Researcher: The target is a bacterial adenine-specific DNA-methyltransferase.

Target sequence: MENFNEESQYSFDDPDSLDFVLGSNDIDIVYEIMLRQNDVPLSESLEVLTDIGNRTYLYASTYLICLETEITEQMVEKLASLEPLPIKFVFRDSAFKDNISLKDETFRKLRSLIERNSGESKVSYRVEFI

Starting minibinder sequence: SEERKEKLREYLYREAKEKLRKEAEKYKDELSREEFYEKVQDYYFLFNAYAMALAKKQGFSKKELSELRKMFQKIFLEALQ

Structure prediction before any mutation:
Amino acid sequence: MENFNEESQYSFDDPDSLDFVLGSNDIDIVYEIMLRQNDVPLSESLEVLTDIGNRTYLYASTYLICLETEITEQMVEKLASLEPLPIKFVFRDSAFKDNISLKDETFRKLRSLIERNSGESKVSYRVEFI
Amino acid sequence: SEERKEKLREYLYREAKEKLRKEAEKYKDELSREEFYEKVQDYYFLFNAYAMALAKKQGFSKKELSELRKMFQKIFLEALQ
């Protein structure tokens, strides 16, 4: 595969770029999420989105991994305002502390904003909980 | 340059069409519809991450990256047909 060529397709063995951006515990969590979900794209570094939270990471403008232990409406609005909009979102199930009503309300809002910004199809993005 | 950005855009369009179609064909008649969708969608995420990384290195603006995402989305939906 031309632009997934085998020499450069994975950067899992480039710990300086990930260690520099992440704390050691979060870096393990991010790797596990990425390995379970997909083969990870190649050379793009993770970004820490400190305007949203210190444990909120964006990979290749595509994967949004939010390891925050609490999620607020303000954070959801900021996530939905990213450009380009991420298409794979991962959140902690524990961020809602068994408040099913808050969880449902949060994701209805996020879903509504994503669909307005990304087009009509639900199949073009995914939200997961860990 | 704008010329290099346009060449990359054309390249990514062709790559998206070929690779997403090929990925969808790979699972045709071998998986349940739900499994098929999830497999092709997993690849769509991977392709997007790779494509966005290349485009960012070429200096694509946030707006230009969003336009690429929309183009890839359309191609992905067509491949699921």

Modeller: All structures and effects on binding here are computed predictions, not measurements.

Researcher: The first mutant is N48Q+Y50L, in binder helix 2. N48 rests against target I87, while Y50 has no steady contact. How does it compare with the starting design, our reference?

Modeller: It ranks far worse. Q48 still meets I87 and L50 reaches target F12, but the binder shifts: its Y44 leaves I87, F45 leaves target Y63, and E38 loses a backbone hydrogen bond to target R126. Either substitution could be responsible.

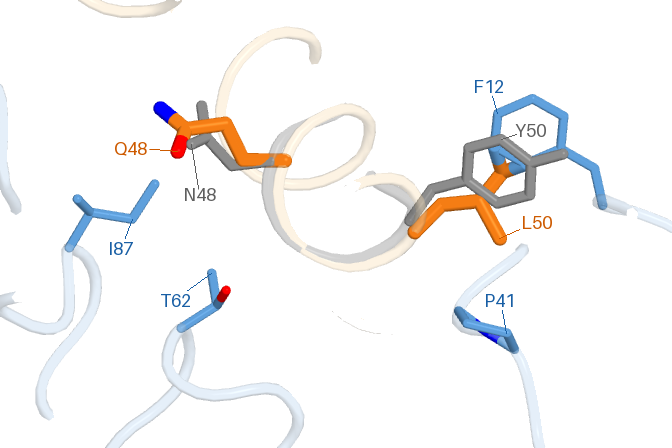
N48Q+Y50L near target F12, T62 and I87, with the old binder laid onto the new pose; old side chains are gray, new ones orange and target residues blue. Each close-up shows one of several predicted models, with close polar atoms joined by dashes; the text follows the consensus of the predictions, so the two can differ.

Researcher: What about A49P+K57Q? In helix 2, A49 lies against target T62 and Y63, and K57 has no stable partner.

Modeller: That is a large predicted loss. P49 touches target Y59 and T62 in a shifted pose, and binder E38 again loses its bond to R126. Proline probably distorts the helix, though its effect is not isolated.

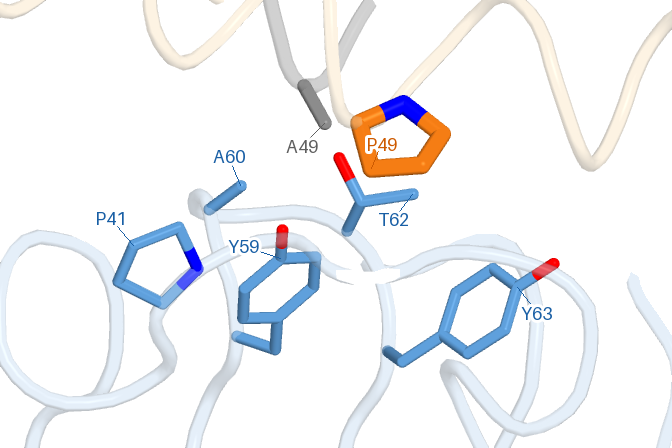
A49P beside target Y59, T62 and Y63.

Researcher: In helix 3, K63 only grazes target E83. What does K63T do?

Modeller: It is predicted to be strongly deleterious, and the binder can no longer be placed reliably. So slight a contact hardly explains this; lost charge attraction or threonine's poorer fit in helices may contribute.

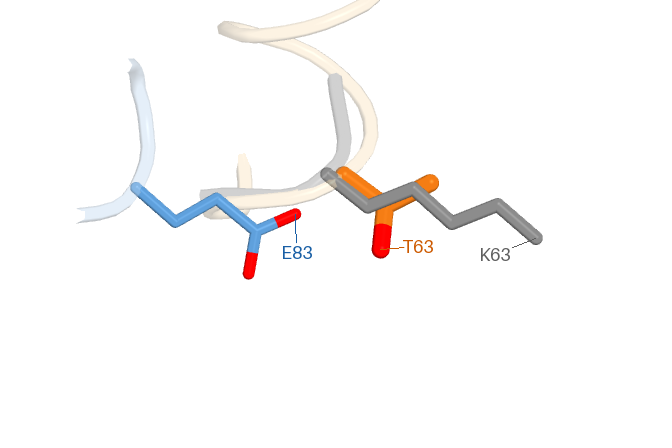
K63T near target E83, with the mutant laid onto the reference pose.

Researcher: Nearby, binder S66 sits against target P84. How does S66K fare?

Modeller: The predicted effect is strongly negative, with no dependable binding pose. A long, charged side chain may be hard to accommodate against this target loop.

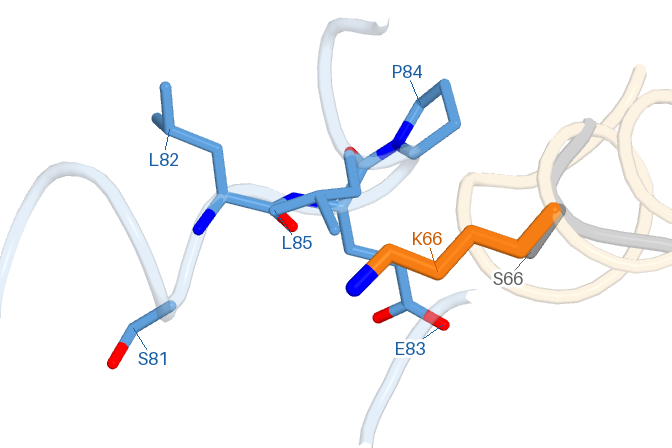
S66K laid onto the reference pose, beside target E83, P84 and L85.

Researcher: Consider E15N+R69M. E15 in helix 1 makes no steady contact. R69 in helix 3 hydrogen-bonds to target T62 and the backbone of S61 and L85, and touches I87.

Modeller: The pair is predicted to destabilize the complex severely, leaving its arrangement uncertain. Methionine cannot supply arginine's hydrogen bonds, which is the likelier cause, although E15N may contribute.

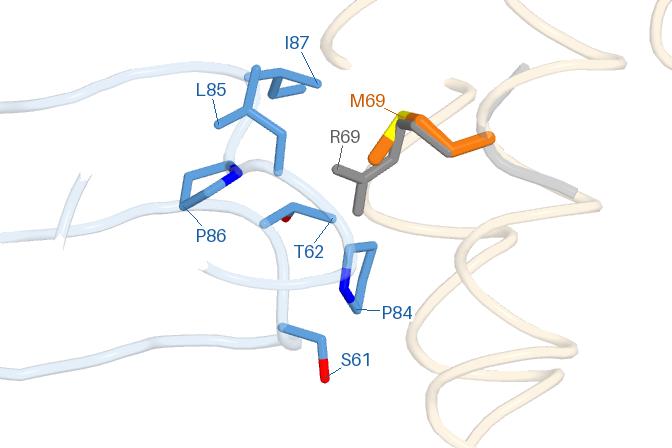
R69M among target S61, T62, L85 and I87.

Researcher: And N48W alone, at the binder position that touches target I87?

Modeller: It ranks far worse, and no clear pose emerges. Tryptophan may be too bulky here. The earlier glutamine also enlarged this side chain, though alongside another substitution.

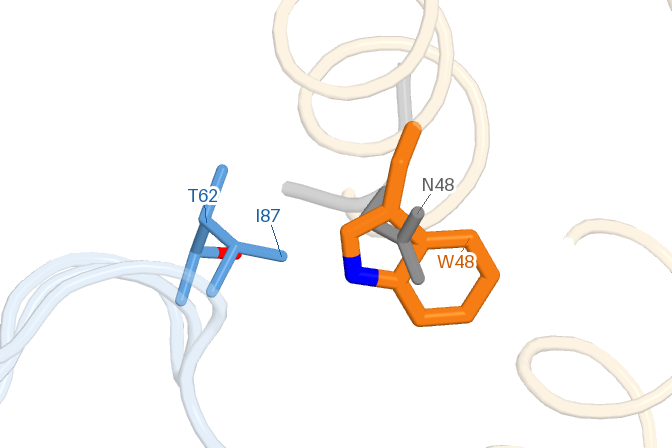
N48W next to target T62 and I87.

Researcher: F76 in helix 3 leans on target S124. What happens with F76M?

Modeller: There is a large predicted loss. M76 only brushes S124, and although binder M52 gains contact with target A60, E38 loses its bond to target R126. A rigid ring may support this edge of the interface better than a flexible chain.

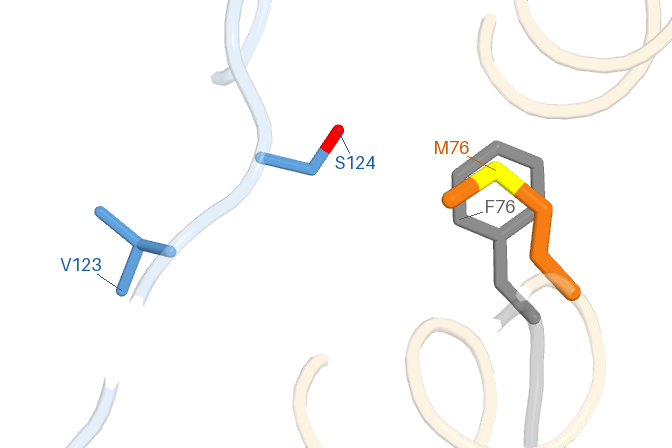
F76M beside target V123 and S124.

Researcher: Take Y43K+F45I, in helix 2. Y43 has no steady contact, while F45 lies against target Y63, I87, K88, Y125 and R126.

Modeller: This is predicted to be beneficial and becomes the reference. I45 keeps those contacts except Y125, K43 has no steady partner, and binder K56 loses its hydrogen bond to target S61. The contacts do not explain the gain, though lysine might suit the target's overall negative charge.

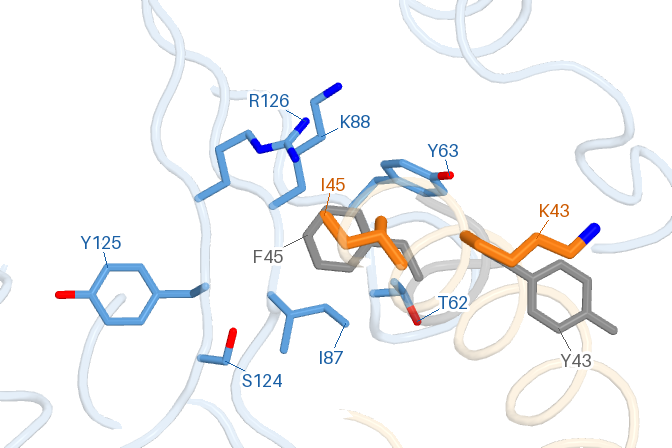
Y43K+F45I with target Y63, I87, K88, Y125 and R126.

Researcher: Binder Q41 now hydrogen-bonds to target S124 and R126. What about Q41F?

Modeller: It is predicted to be neutral, so the reference stays. F41 contacts target I87, S124, Y125 and R126. That packing may offset the loss of the glutamine's hydrogen bonds, along with those from binder Y37 to S124 and E38 to R126.

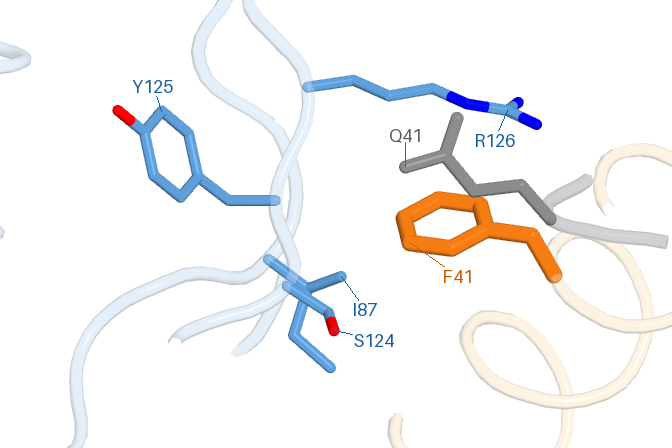
Q41F among target I87, S124, Y125 and R126.

Researcher: L46 in helix 2 touches the target loop at N38, D39 and V40. How does L46S compare?

Modeller: The predicted effect is positive, and L46S joins Y43K+F45I in the reference. S46 touches only D39, and binder I45 leaves target R126, but binder K43 gains a salt bridge to D39. A small polar residue probably suits this acidic spot and lets the lysine approach.

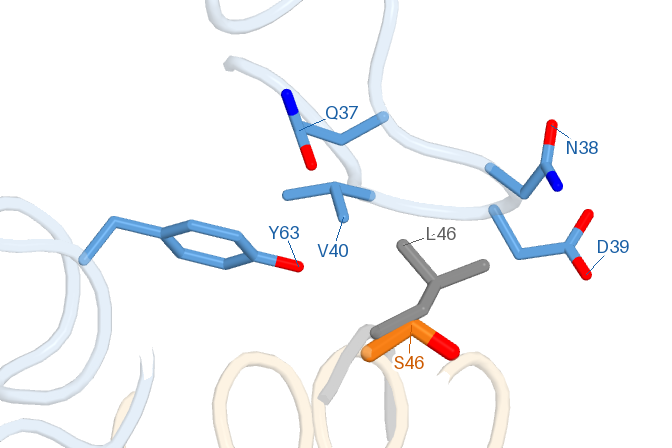
L46S beside target N38, D39 and V40.

Researcher: What of I45V+L65W? Binder I45 contacts target Y63, I87 and K88, and L65 in helix 3 meets target P84.

Modeller: It ranks far worse, with no reliable placement. Valine may underfill its site, tryptophan may crowd P84, or both.

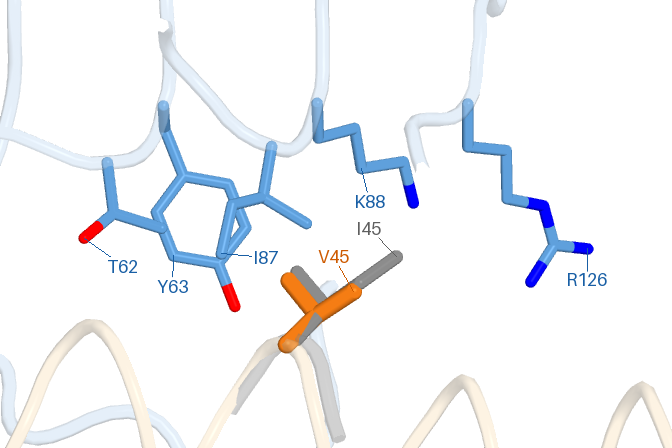
I45V near target Y63, I87 and K88.

Researcher: In helix 3, K62 rests against target E83, and L65 against P84. What does K62H+L65D give?

Modeller: A large predicted loss, and the pose becomes uncertain. Trading a positive charge and a hydrophobic contact for a negative charge near E83 plausibly disfavors binding, but the two effects cannot be separated.

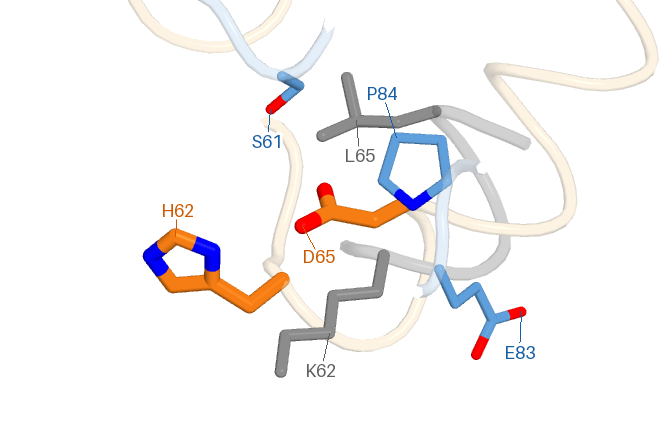
K62H+L65D laid onto the reference pose, near target S61, E83 and P84.

Researcher: How about A49L+R69M? Binder A49 touches target T62 and Y63, while R69 bonds to target S61, T62 and L85.

Modeller: It is predicted to be highly deleterious. L49 additionally reaches target M34, Q37, V40 and Y59, but M69 merely touches target P84. The arginine's hydrogen bonds vanish, and binder K43 and S46 both leave target D39. The extra packing apparently cannot make up for these losses.

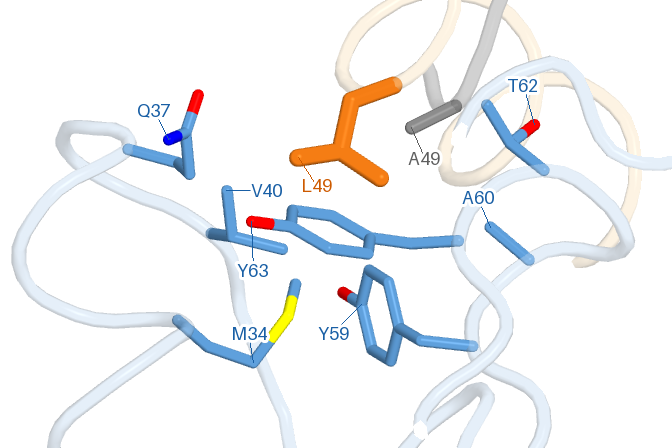
A49L among target M34, Q37, V40, Y59, T62 and Y63.

Researcher: A49L+A53H keeps the arginine and also changes binder A53, which touches target E44. What is the outcome?

Modeller: It ranks far worse. L49 again spreads across the target, and H53 touches target V40 and hydrogen-bonds to S45. Both D39 contacts disappear, as in the other A49L mutant, suggesting that leucine displaces helix 2, though neither mutant isolates it.

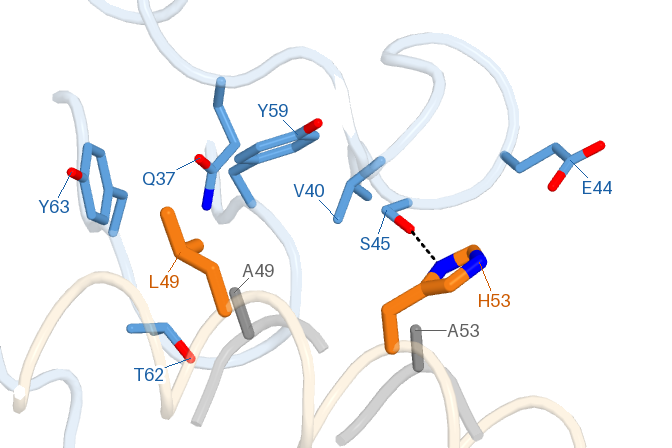
A49L+A53H with target V40, E44, S45, T62 and Y63.

Researcher: And R69E alone, replacing the binder arginine that bonds to target S61, T62 and L85?

Modeller: It is predicted to destabilize the complex greatly, with no convincing pose. Glutamate cannot donate hydrogen bonds to backbone carbonyls. Together with both methionine mutants, this suggests that the site needs arginine's reach and donor groups.

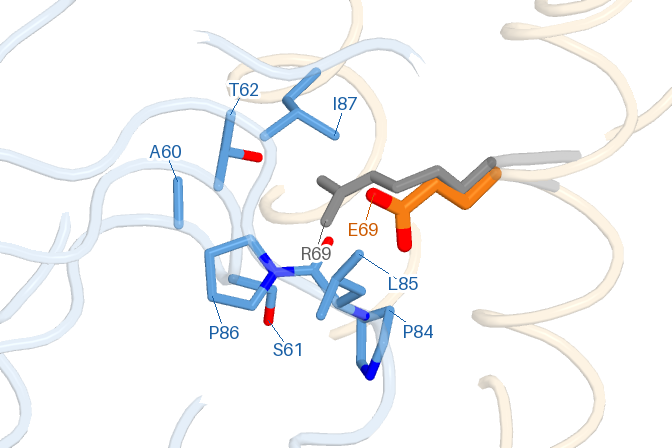
R69E laid onto the reference pose, among target S61, T62, L85 and I87.

Researcher: Q73 in helix 3 hydrogen-bonds to the backbone of target K122 and S124. What does Q73S change?

Modeller: The predicted effect is neutral, and the reference keeps glutamine. S73 retains the K122 bond but loses S124, so that second interaction seems dispensable.

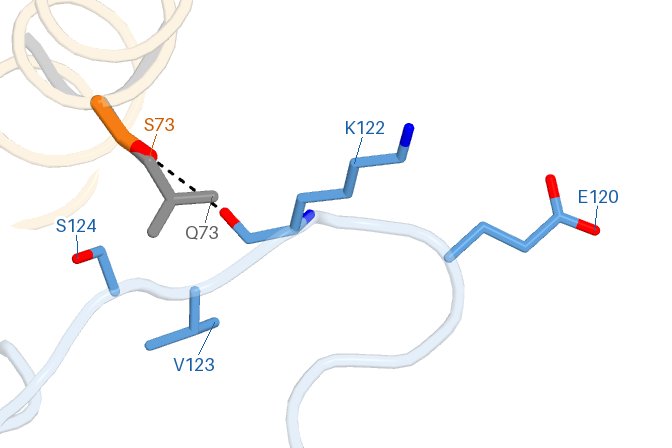
Q73S beside target K122, V123 and S124.

Researcher: S66L+F76Y alters the binder residues touching target P84 and S124, respectively. How does it rank?

Modeller: It ranks worse. L66 contacts target E83 and P84, and Y76 still meets S124. However, binder Y37 loses its hydrogen bond to S124, and S46 leaves target D39. The larger side chains may reseat the binder, though neither can be blamed alone.

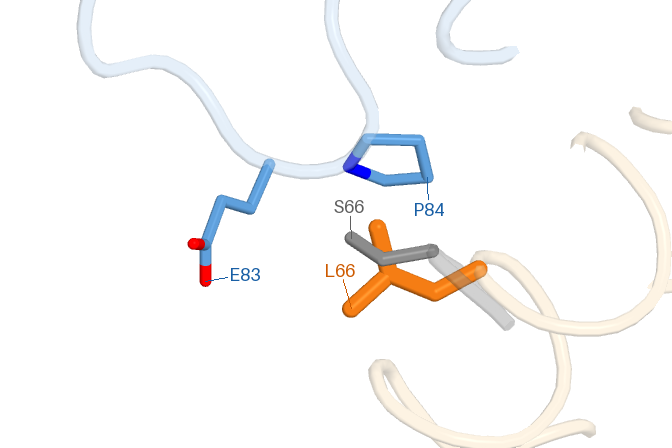
S66L next to target E83 and P84.

Researcher: I45F restores the binder's original residue where isoleucine touches target Y63, I87 and K88. What follows?

Modeller: It is predicted to be neutral, so I45 stays. F45 adds target Y125 and R126, while binder S46 gains contact with target V40 and a backbone hydrogen bond to Y63. Either hydrophobic residue seems adequate, hinting that Y43K drove the earlier gain, although position 46 has since changed.

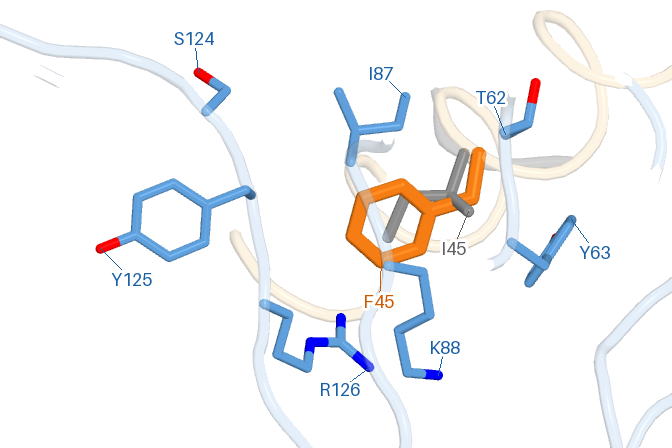
I45F among target Y63, I87, K88, Y125 and R126.

Researcher: What about I45R+K56N? Binder I45 occupies that same patch, while K56 only skims target E47 and S61.

Modeller: The predicted loss is large, and the binder has no well-defined placement. Arginine probably fits poorly against hydrophobic I87 and near the target's positive K88 and R126, though K56N may also matter.

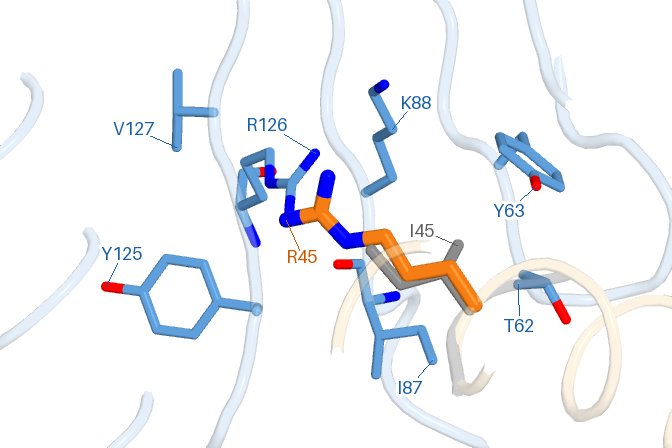
I45R laid onto the reference pose, near target Y63, I87, K88 and R126.

Researcher: Which design is best overall?

Modeller: The one carrying Y43K+F45I+L46S. It ranks far better than the start and has a confidently predicted interface.

Final sequence: SEERKEKLREYLYREAKEKLRKEAEKYKDELSREEFYEKVQDKYISFNAYAMALAKKQGFSKKELSELRKMFQKIFLEALQ

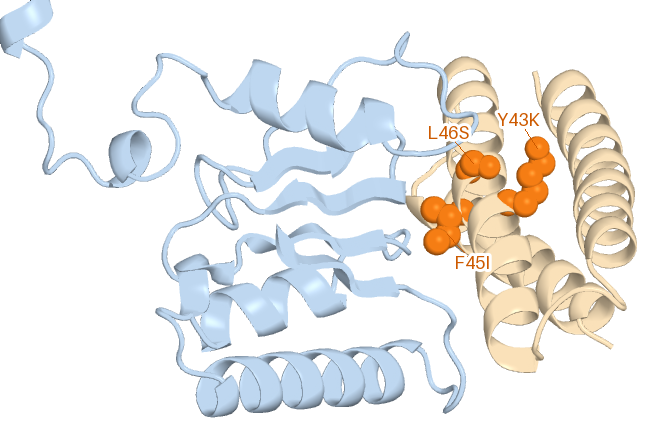
The whole final complex, with the target pale blue, the binder pale orange and the side chains of Y43K+F45I+L46S as orange spheres.

Researcher: What does this target want from a binder?

Modeller: In binder helix 2, the predictions favor isoleucine or phenylalanine at 45, against target Y63, I87 and K88. They also favor lysine at 43 with a small polar serine at 46, both facing target D39. Compact residues appear preferable at binder positions 48, 49 and 53, although much of that evidence comes from paired substitutions. Binder D42 forms a modelled salt bridge with target R126, but no mutant tests it.

In helix 3, they favor R69 for hydrogen bonds to target S61, T62 and L85, and F76 against target S124. Near target E83 and P84, they support keeping the binder's lysines at 62 and 63, leucine at 65 and small serine at 66. Binder position 41 tolerates phenylalanine, and 73 tolerates serine.

They argue against proline in mid-helix, a charge at binder position 45, replacing R69, and adding bulk at 48, 49 or 66. Touching more of the target does not by itself improve predicted binding, especially when the contacts with target D39 are lost.